# Nanobody substitutions against a DUF4325 protein

The target is a DUF4325 domain-containing protein from Methanobrevibacter, and the sequence used here may be a single domain of it. The site spans helices, a neighbouring strand and nearby loops. All structures and binding outcomes below are computed predictions, and none comes from an experiment.

Target sequence: MINEIKLADTINSNLGMRFAAEDLFNNLINDAPEIVMNFENVNFMSRSFAQEYVYQKEKNNSITIIEKNMPQNVKEMINIVISSLDD

Starting nanobody (VHH): QVQLVEYGGGSVQAGGYLRLSCVASGSKFRFYSMGWYRQAPGKERELVASITSGGSTNYADSVKGRFTISRDNAKNTVYLQMNSLKPEDTAVYYCAADLTEVINPDYWGQGTQVTVSS

Folding the sequences together gives this model.
């Protein structure tokens, strides 16, 4: 079974707050091995949301997250965040 | 910003095998979905195999059961093991990368030739 989350419907078309990213992951169904994050109608992602989103994805590495419909500006913000990580 | 370099192309006889590798640099490979495309002369580039950042795989019907995609995040490398090669597998093979979906990948390698003779 694949759970799909339409982020604009579940949170907001503007993904602006760190706690919203934190809440998104805290509310995931842990027995679902794959989750689709659907970025349809997302207009914006803040740096603070992106930082928490990336952190949470790595923390919850047992869940396969598939991202669909991510707009280019959101990809750019995610790229900024992952490029700043210390490895 | 991501650079992709393919290795392992060459000529083999039908029924043979090759393993392609693609080394990524310039970004955090573990966050990227990776794919292998191929383009035969006179044909459009087609997706052959993909692997998500989390390891989920998908294959074109024409290669299913014969090709295997895998990744090694420690080496920033994605592989394509090609078994039971056929002349119709002859193509330039391209590595591709995207943060989400490799259907419209943001980054491409330069390609490596695979030639399968009868």
């Amino acid at each position: 079974m694949i759970n799909e989350i339409k982020l604009a419907d579940t949170i907001n078309s503007n993904l602006g707050m760190r706690f919203a990213a934190e809440d998104l992951f805290n509310n995931l169904i842990n027995d679902a091995p794959e989750i689709v994050m659907n970025f349809e109608n997302v207009n914006f992602m803040s740096r603070s949301f992106a930082q928490e989103y990336v952190y949470q994805k790595e923390k919850n590495n047992s869940i396969t997250i598939i991202e669909k419909n991510m707009p280019q500006n959101v990809k750019e913000m995610i790229n900024i965040v992952i490029s700043s990580l210390d490895d | 910003q991501v650079q992709l370099v393919e290795y392992g192309g060459g000529s083999v006889q039908a029924g043979g095998y090759l393993r392609l590798s693609c080394v990524a640099s310039g970004s955090k490979f573990r966050f990227y979905s990776m794919g292998w495309y191929r383009q035969a002369p006179g044909k459009e580039r087609e997706l052959v195999a993909s692997i998500t950042s989390g390891g989920s795989t998908n294959y074109a019907d024409s290669v299913k059961g014969r090709f295997t995609i895998s990744r090694d995040n420690a080496k920033n490398t994605v592989y394509l093991q090609m078994n039971s090669l056929k002349p119709e597998d002859t193509a330039v093979y391209y590595c591709a990368a995207d943060l989400t979906e490799v259907i419209n990948p943001d980054y491409w390698g330069q390609g490596t030739q695979v030639t399968v003779s009868s």

Residues are numbered sequentially along each chain, without an antibody numbering scheme. Each variant is made from and compared with the parent, meaning the best design so far. All substitutions are in the binder.

## The CDR3 aspartates

D98I, in CDR3, is expected to hurt badly. In the parent, D98 forms a salt bridge with target K75, a helix residue. Isoleucine has no charge to pair with the lysine, which may be why the variant has no reliable predicted pose.

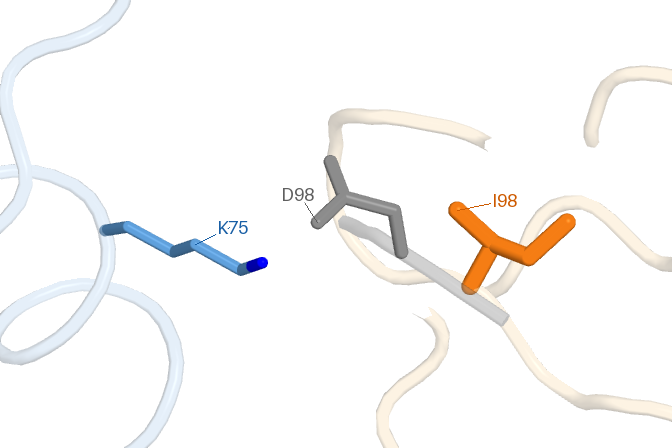
D98I beside target K75, with the old side chain in gray, the new one in orange and the target residue in blue. These views use one predicted model apiece and draw its polar contacts as dashes; the text counts only contacts that most of the models share.

D106K is also expected to hurt a great deal. Binder D106 makes its own salt bridge with target K75, and with lysine in its place the complex cannot be modelled with confidence. The charge reversal probably turns attraction into repulsion.

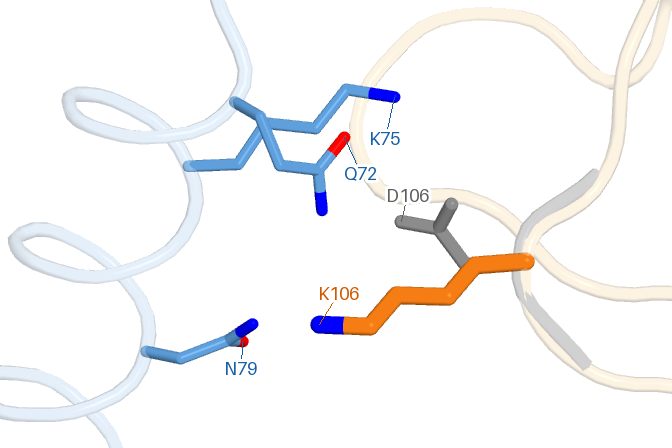
D106K laid onto the parent's pose, with target Q72, K75 and N79.

## CDR3 and CDR1 along the helices

With L99P, the change is expected to hurt severely. Binder L99 rests against target K75, I78 and N79, whereas the proline variant finds no convincing placement. Proline is shorter and restricts the backbone, so it may cost both packing and the shape of CDR3.

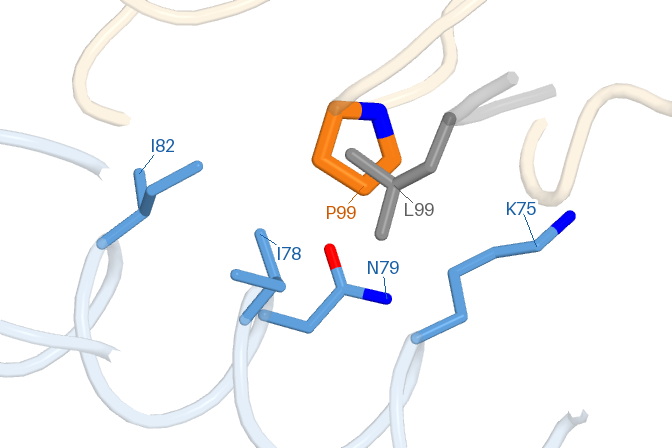
L99P with target K75, I78, N79 and I82.

L99F is expected to help, and this variant becomes the parent. The ring keeps the contact with target I78 and trades K75 and N79 for Y53, E67, M70 and I82. Meanwhile binder D98 and T100 settle against target K75, and the backbone of binder N104 hydrogen-bonds to it. Phenylalanine seems to fill this mostly hydrophobic patch better than leucine does.

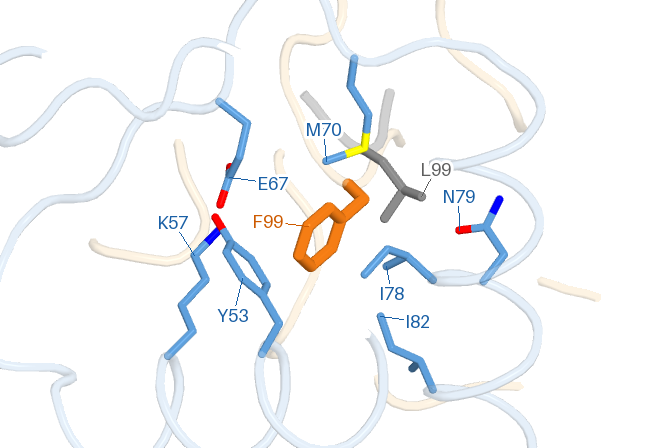
L99F among target Y53, K57, E67, M70, I78, N79 and I82.

In CDR1, F31L is expected to make little difference, so the parent keeps F31. That ring lies against target V54, E58, I82 and L85, while leucine touches K57 and E58. New hydrogen bonds from binder Q1 to target S83 and from binder S27 to target D86 may offset the lost hydrophobic packing.

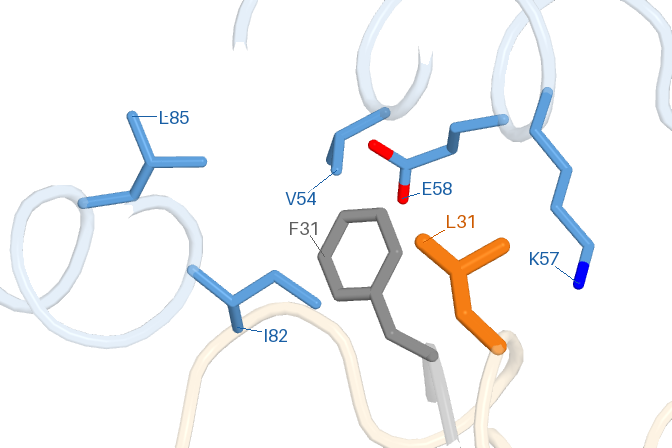
F31L with target V54, K57, E58, I82 and L85.

Back in CDR3, D98L is expected to hurt greatly. The parent's aspartate now both packs against target K75 and pairs with its charge, and the leucine variant has no dependable pose. Leucine and isoleucine fare alike despite their different branching, which points to the missing carboxylate as the cause.

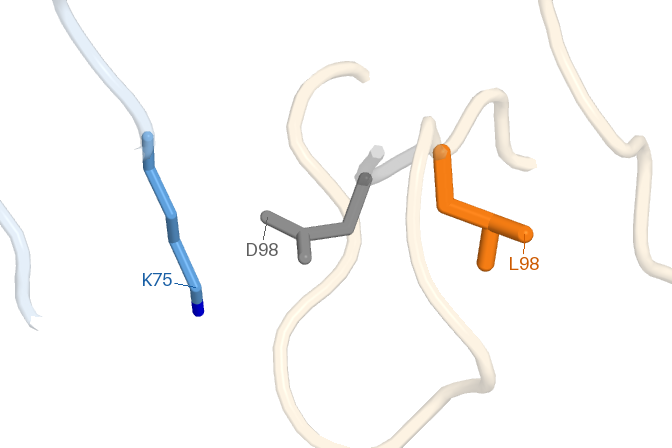
D98L beside target K75.

F99I is expected to hurt. Isoleucine retains target I78 and I82 and picks up K75, but no longer reaches Y53, E67 or M70. Binder Y32 also loses its packing on target I82, as do binder D98 and T100 on target K75. A smaller aliphatic side chain apparently covers too little of the patch.

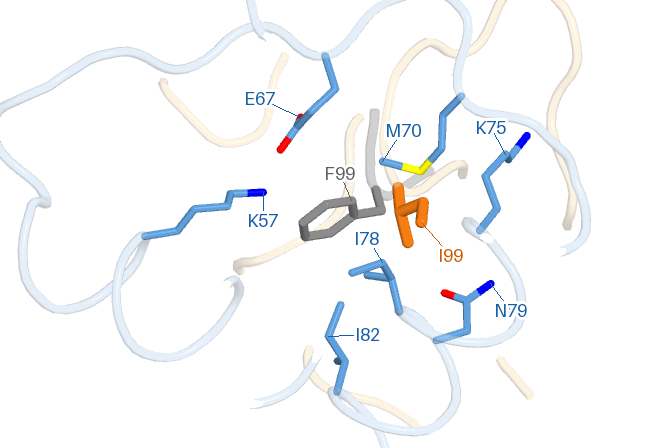
F99I with target K57, E67, M70, K75, I78, N79 and I82.

## CDR2 and the facing surface

The CDR2 substitution S53D is expected to hurt. Serine has no consistent contact with the target, aspartate only grazes target K57, and binder T100 comes away from target K75. These contacts explain little, though placing a charge near the interface without forming a salt bridge could be costly.

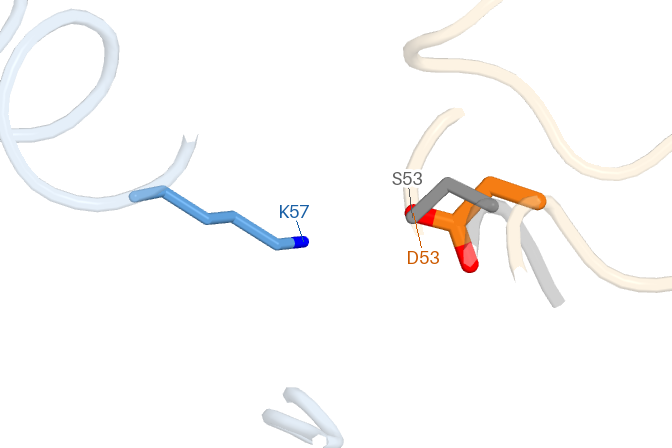
S53D near target K57.

At the next position, G54N is expected to help, and it is carried forward with F99. Glycine makes no lasting contact, but asparagine hydrogen-bonds to the backbone of target N61 and I63 and to T64, and packs against N61 and T64. Its amide can both donate and accept hydrogen bonds, which likely suits this polar loop. Binder F99 also gains contact with target V54 and K57, and binder E101 with target I66.

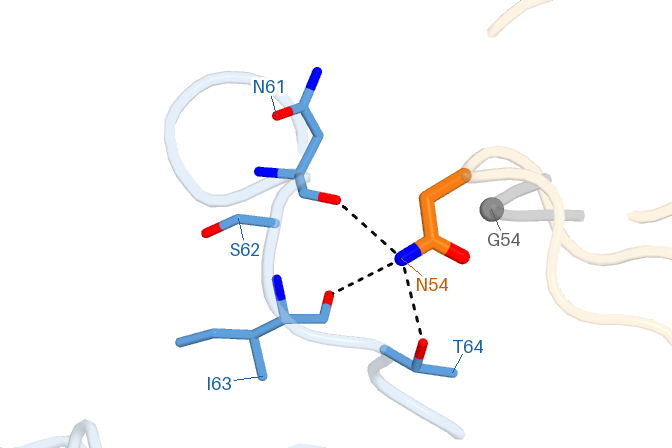
G54N with target N61, S62, I63 and T64.

## Aromatic side chains against the helices

F99W is expected to hurt sharply. Tryptophan touches nearly the same target residues as phenylalanine, losing V54 and adding E67, so its own contacts hardly account for the result. Elsewhere, binder Y32 loses its hydrogen bond to target N79, and binder D98 and T100 stop packing against target K75. The larger ring may push its neighbours out of position.

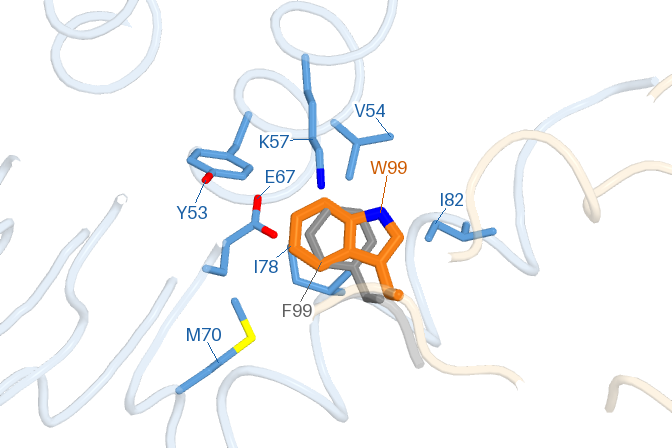
F99W among target Y53, V54, K57, E67, M70, I78 and I82.

For F31V, the substitution is expected to hurt badly. Of the ring's contacts with target V54, E58, I82 and L85, valine keeps only E58. Binder K28 loses its hydrogen bond to the target L85 backbone and its contact with target D87, and binder R30 loses its salt bridge with target E58. Binder Q1 and S27 gain contacts with target S83 and L85, evidently too little to compensate. Since leucine is tolerated here, valine's short, beta-branched shape is a likelier cause than the absence of a ring.

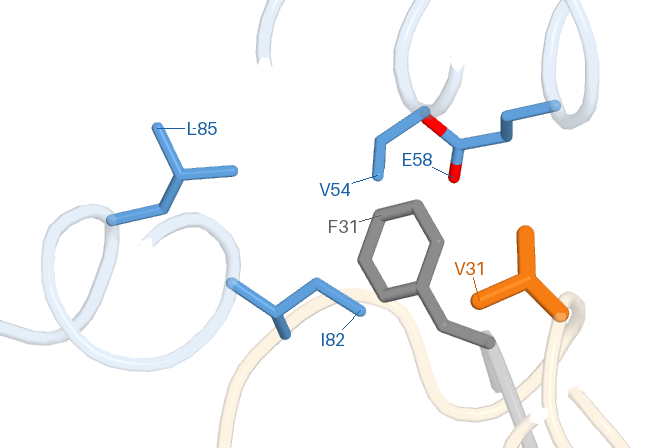
F31V with target V54, E58, I82 and L85.

## CDR2 and CDR3 by the target's loop and strand

S53T is expected neither to help nor to hurt, and is not kept. In the current parent, serine just brushes target K57, while threonine makes no regular contact. Binder K28 and N54 each lose some contact with the target, at no evident cost.

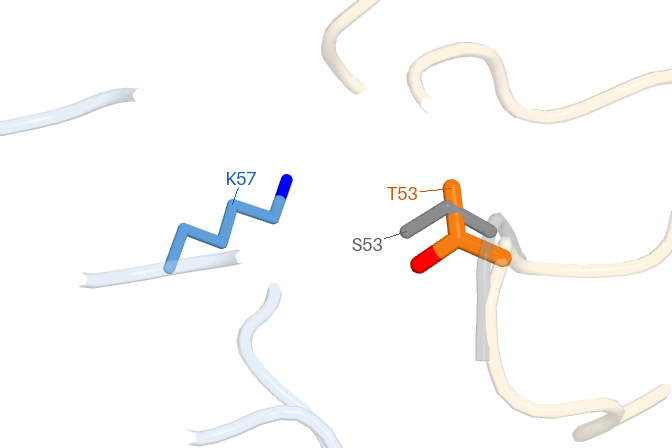
S53T near target K57.

In CDR3, T100S is expected to help, and it joins N54 and F99 in the parent. Serine stays against target E67 and M70 but gives up K75. Its binder neighbour E101 gains a backbone-to-backbone hydrogen bond with target E67 and packs against K68. Removing threonine's methyl group may let CDR3 lie closer along the target strand.

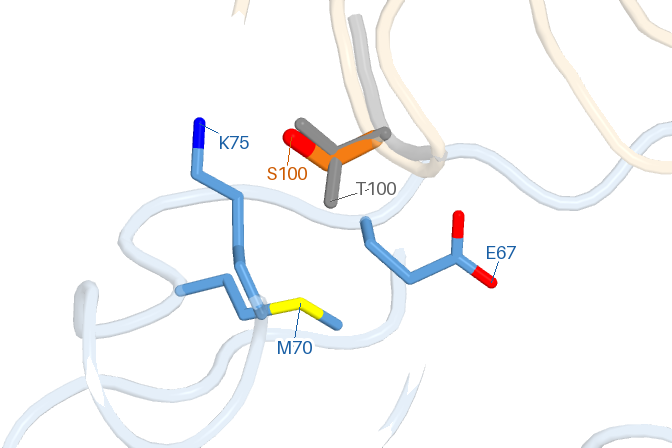
T100S with target E67, M70 and K75.

The reversion N54G is expected to hurt greatly. Glycine gives up the hydrogen bonds and packing that asparagine makes across target N61, I63 and T64, and binder K28, R30 and F99 each lose some packing too. Binder S100 gains a hydrogen bond to the target E67 backbone, but this does not appear to replace the CDR2 anchor.

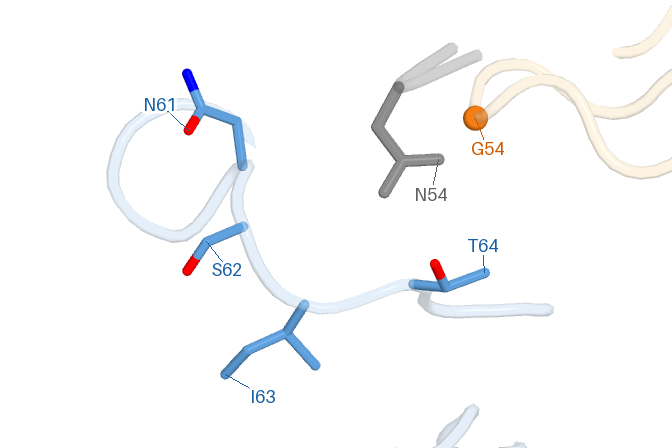
N54G with target N61, S62, I63 and T64.

N54L, too, is expected to hurt severely. Leucine is close to asparagine in size, but its side chain cannot hydrogen-bond and only skims target N61 and T64. Binder F99 also loses target V54, and binder E101 loses its backbone bond with target E67. Together with the glycine result, this suggests that the amide matters more than bulk.

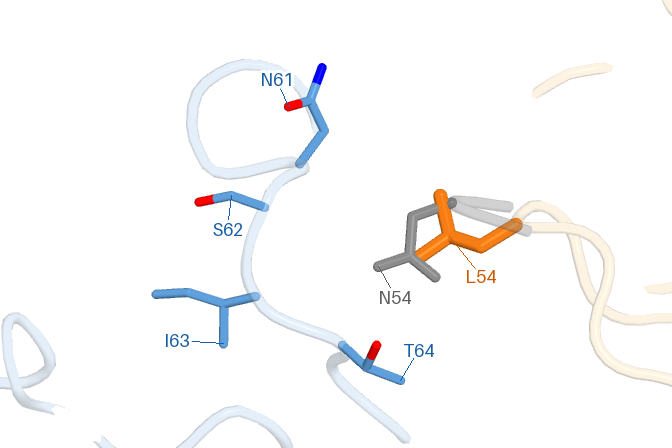
N54L with target N61, S62, I63 and T64.

## The CDR1 tyrosine and CDR3 glutamate

Y32F, which removes a hydroxyl group, is expected to hurt. Tyrosine hydrogen-bonds to target N79 and packs against I82, whereas phenylalanine makes only faint contact with either. Binder F99 loses its packing on target V54, and binder Y107 on target N79. The hydroxyl probably holds the ring in place against the helix.

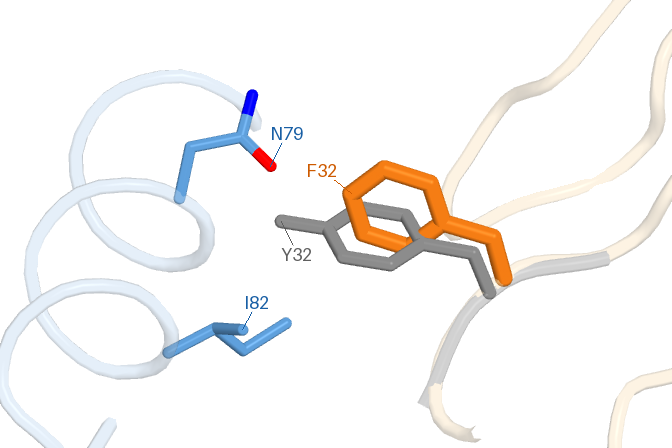
Y32F with target N79 and I82.

E101K is expected to hurt a great deal. Glutamate packs against target I66 and K68, and its backbone bonds to that of E67, but lysine retains only I66. Binder D98 and D106 also lose their packing on target K75, and D106 its hydrogen bond to target Q72. Repulsion from target K68 is a plausible cause, although the parent shows no salt bridge there.

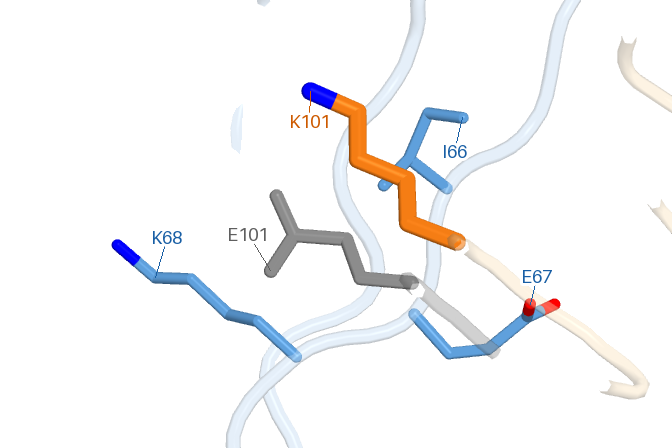
E101K with target I66, E67 and K68.

## The whole interface

The best design is G54N+L99F+T100S. It is predicted to bind far better than the starting nanobody, and its interface is modelled with confidence.

Final sequence: QVQLVEYGGGSVQAGGYLRLSCVASGSKFRFYSMGWYRQAPGKERELVASITSNGSTNYADSVKGRFTISRDNAKNTVYLQMNSLKPEDTAVYYCAADFSEVINPDYWGQGTQVTVSS

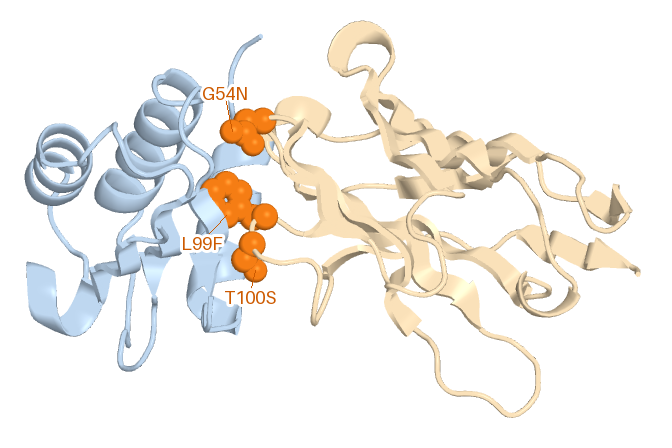
The final complex, with the target in pale blue, the binder in pale orange and the side chains changed by G54N+L99F+T100S as orange spheres.

The predictions favor a binder with aspartates at 98 and 106, both paired with target K75, and phenylalanine at 99 on the patch around target Y53, M70, I78 and I82. Along the target strand, they prefer serine to threonine at binder position 100 and glutamate to lysine at 101. In CDR2, they favor asparagine at 54, whose amide bonds to the target loop. In CDR1, they favor tyrosine at 32, with its hydroxyl, and phenylalanine or leucine at 31. Binder position 53 takes serine or threonine about equally.

The changes to avoid, by the same predictions, are a hydrophobic residue at 98, lysine at 101 or 106, and proline, a smaller aliphatic side chain or the bulkier tryptophan at 99. Glycine or leucine at 54, valine at 31, phenylalanine at 32 and aspartate at 53 are also disfavored.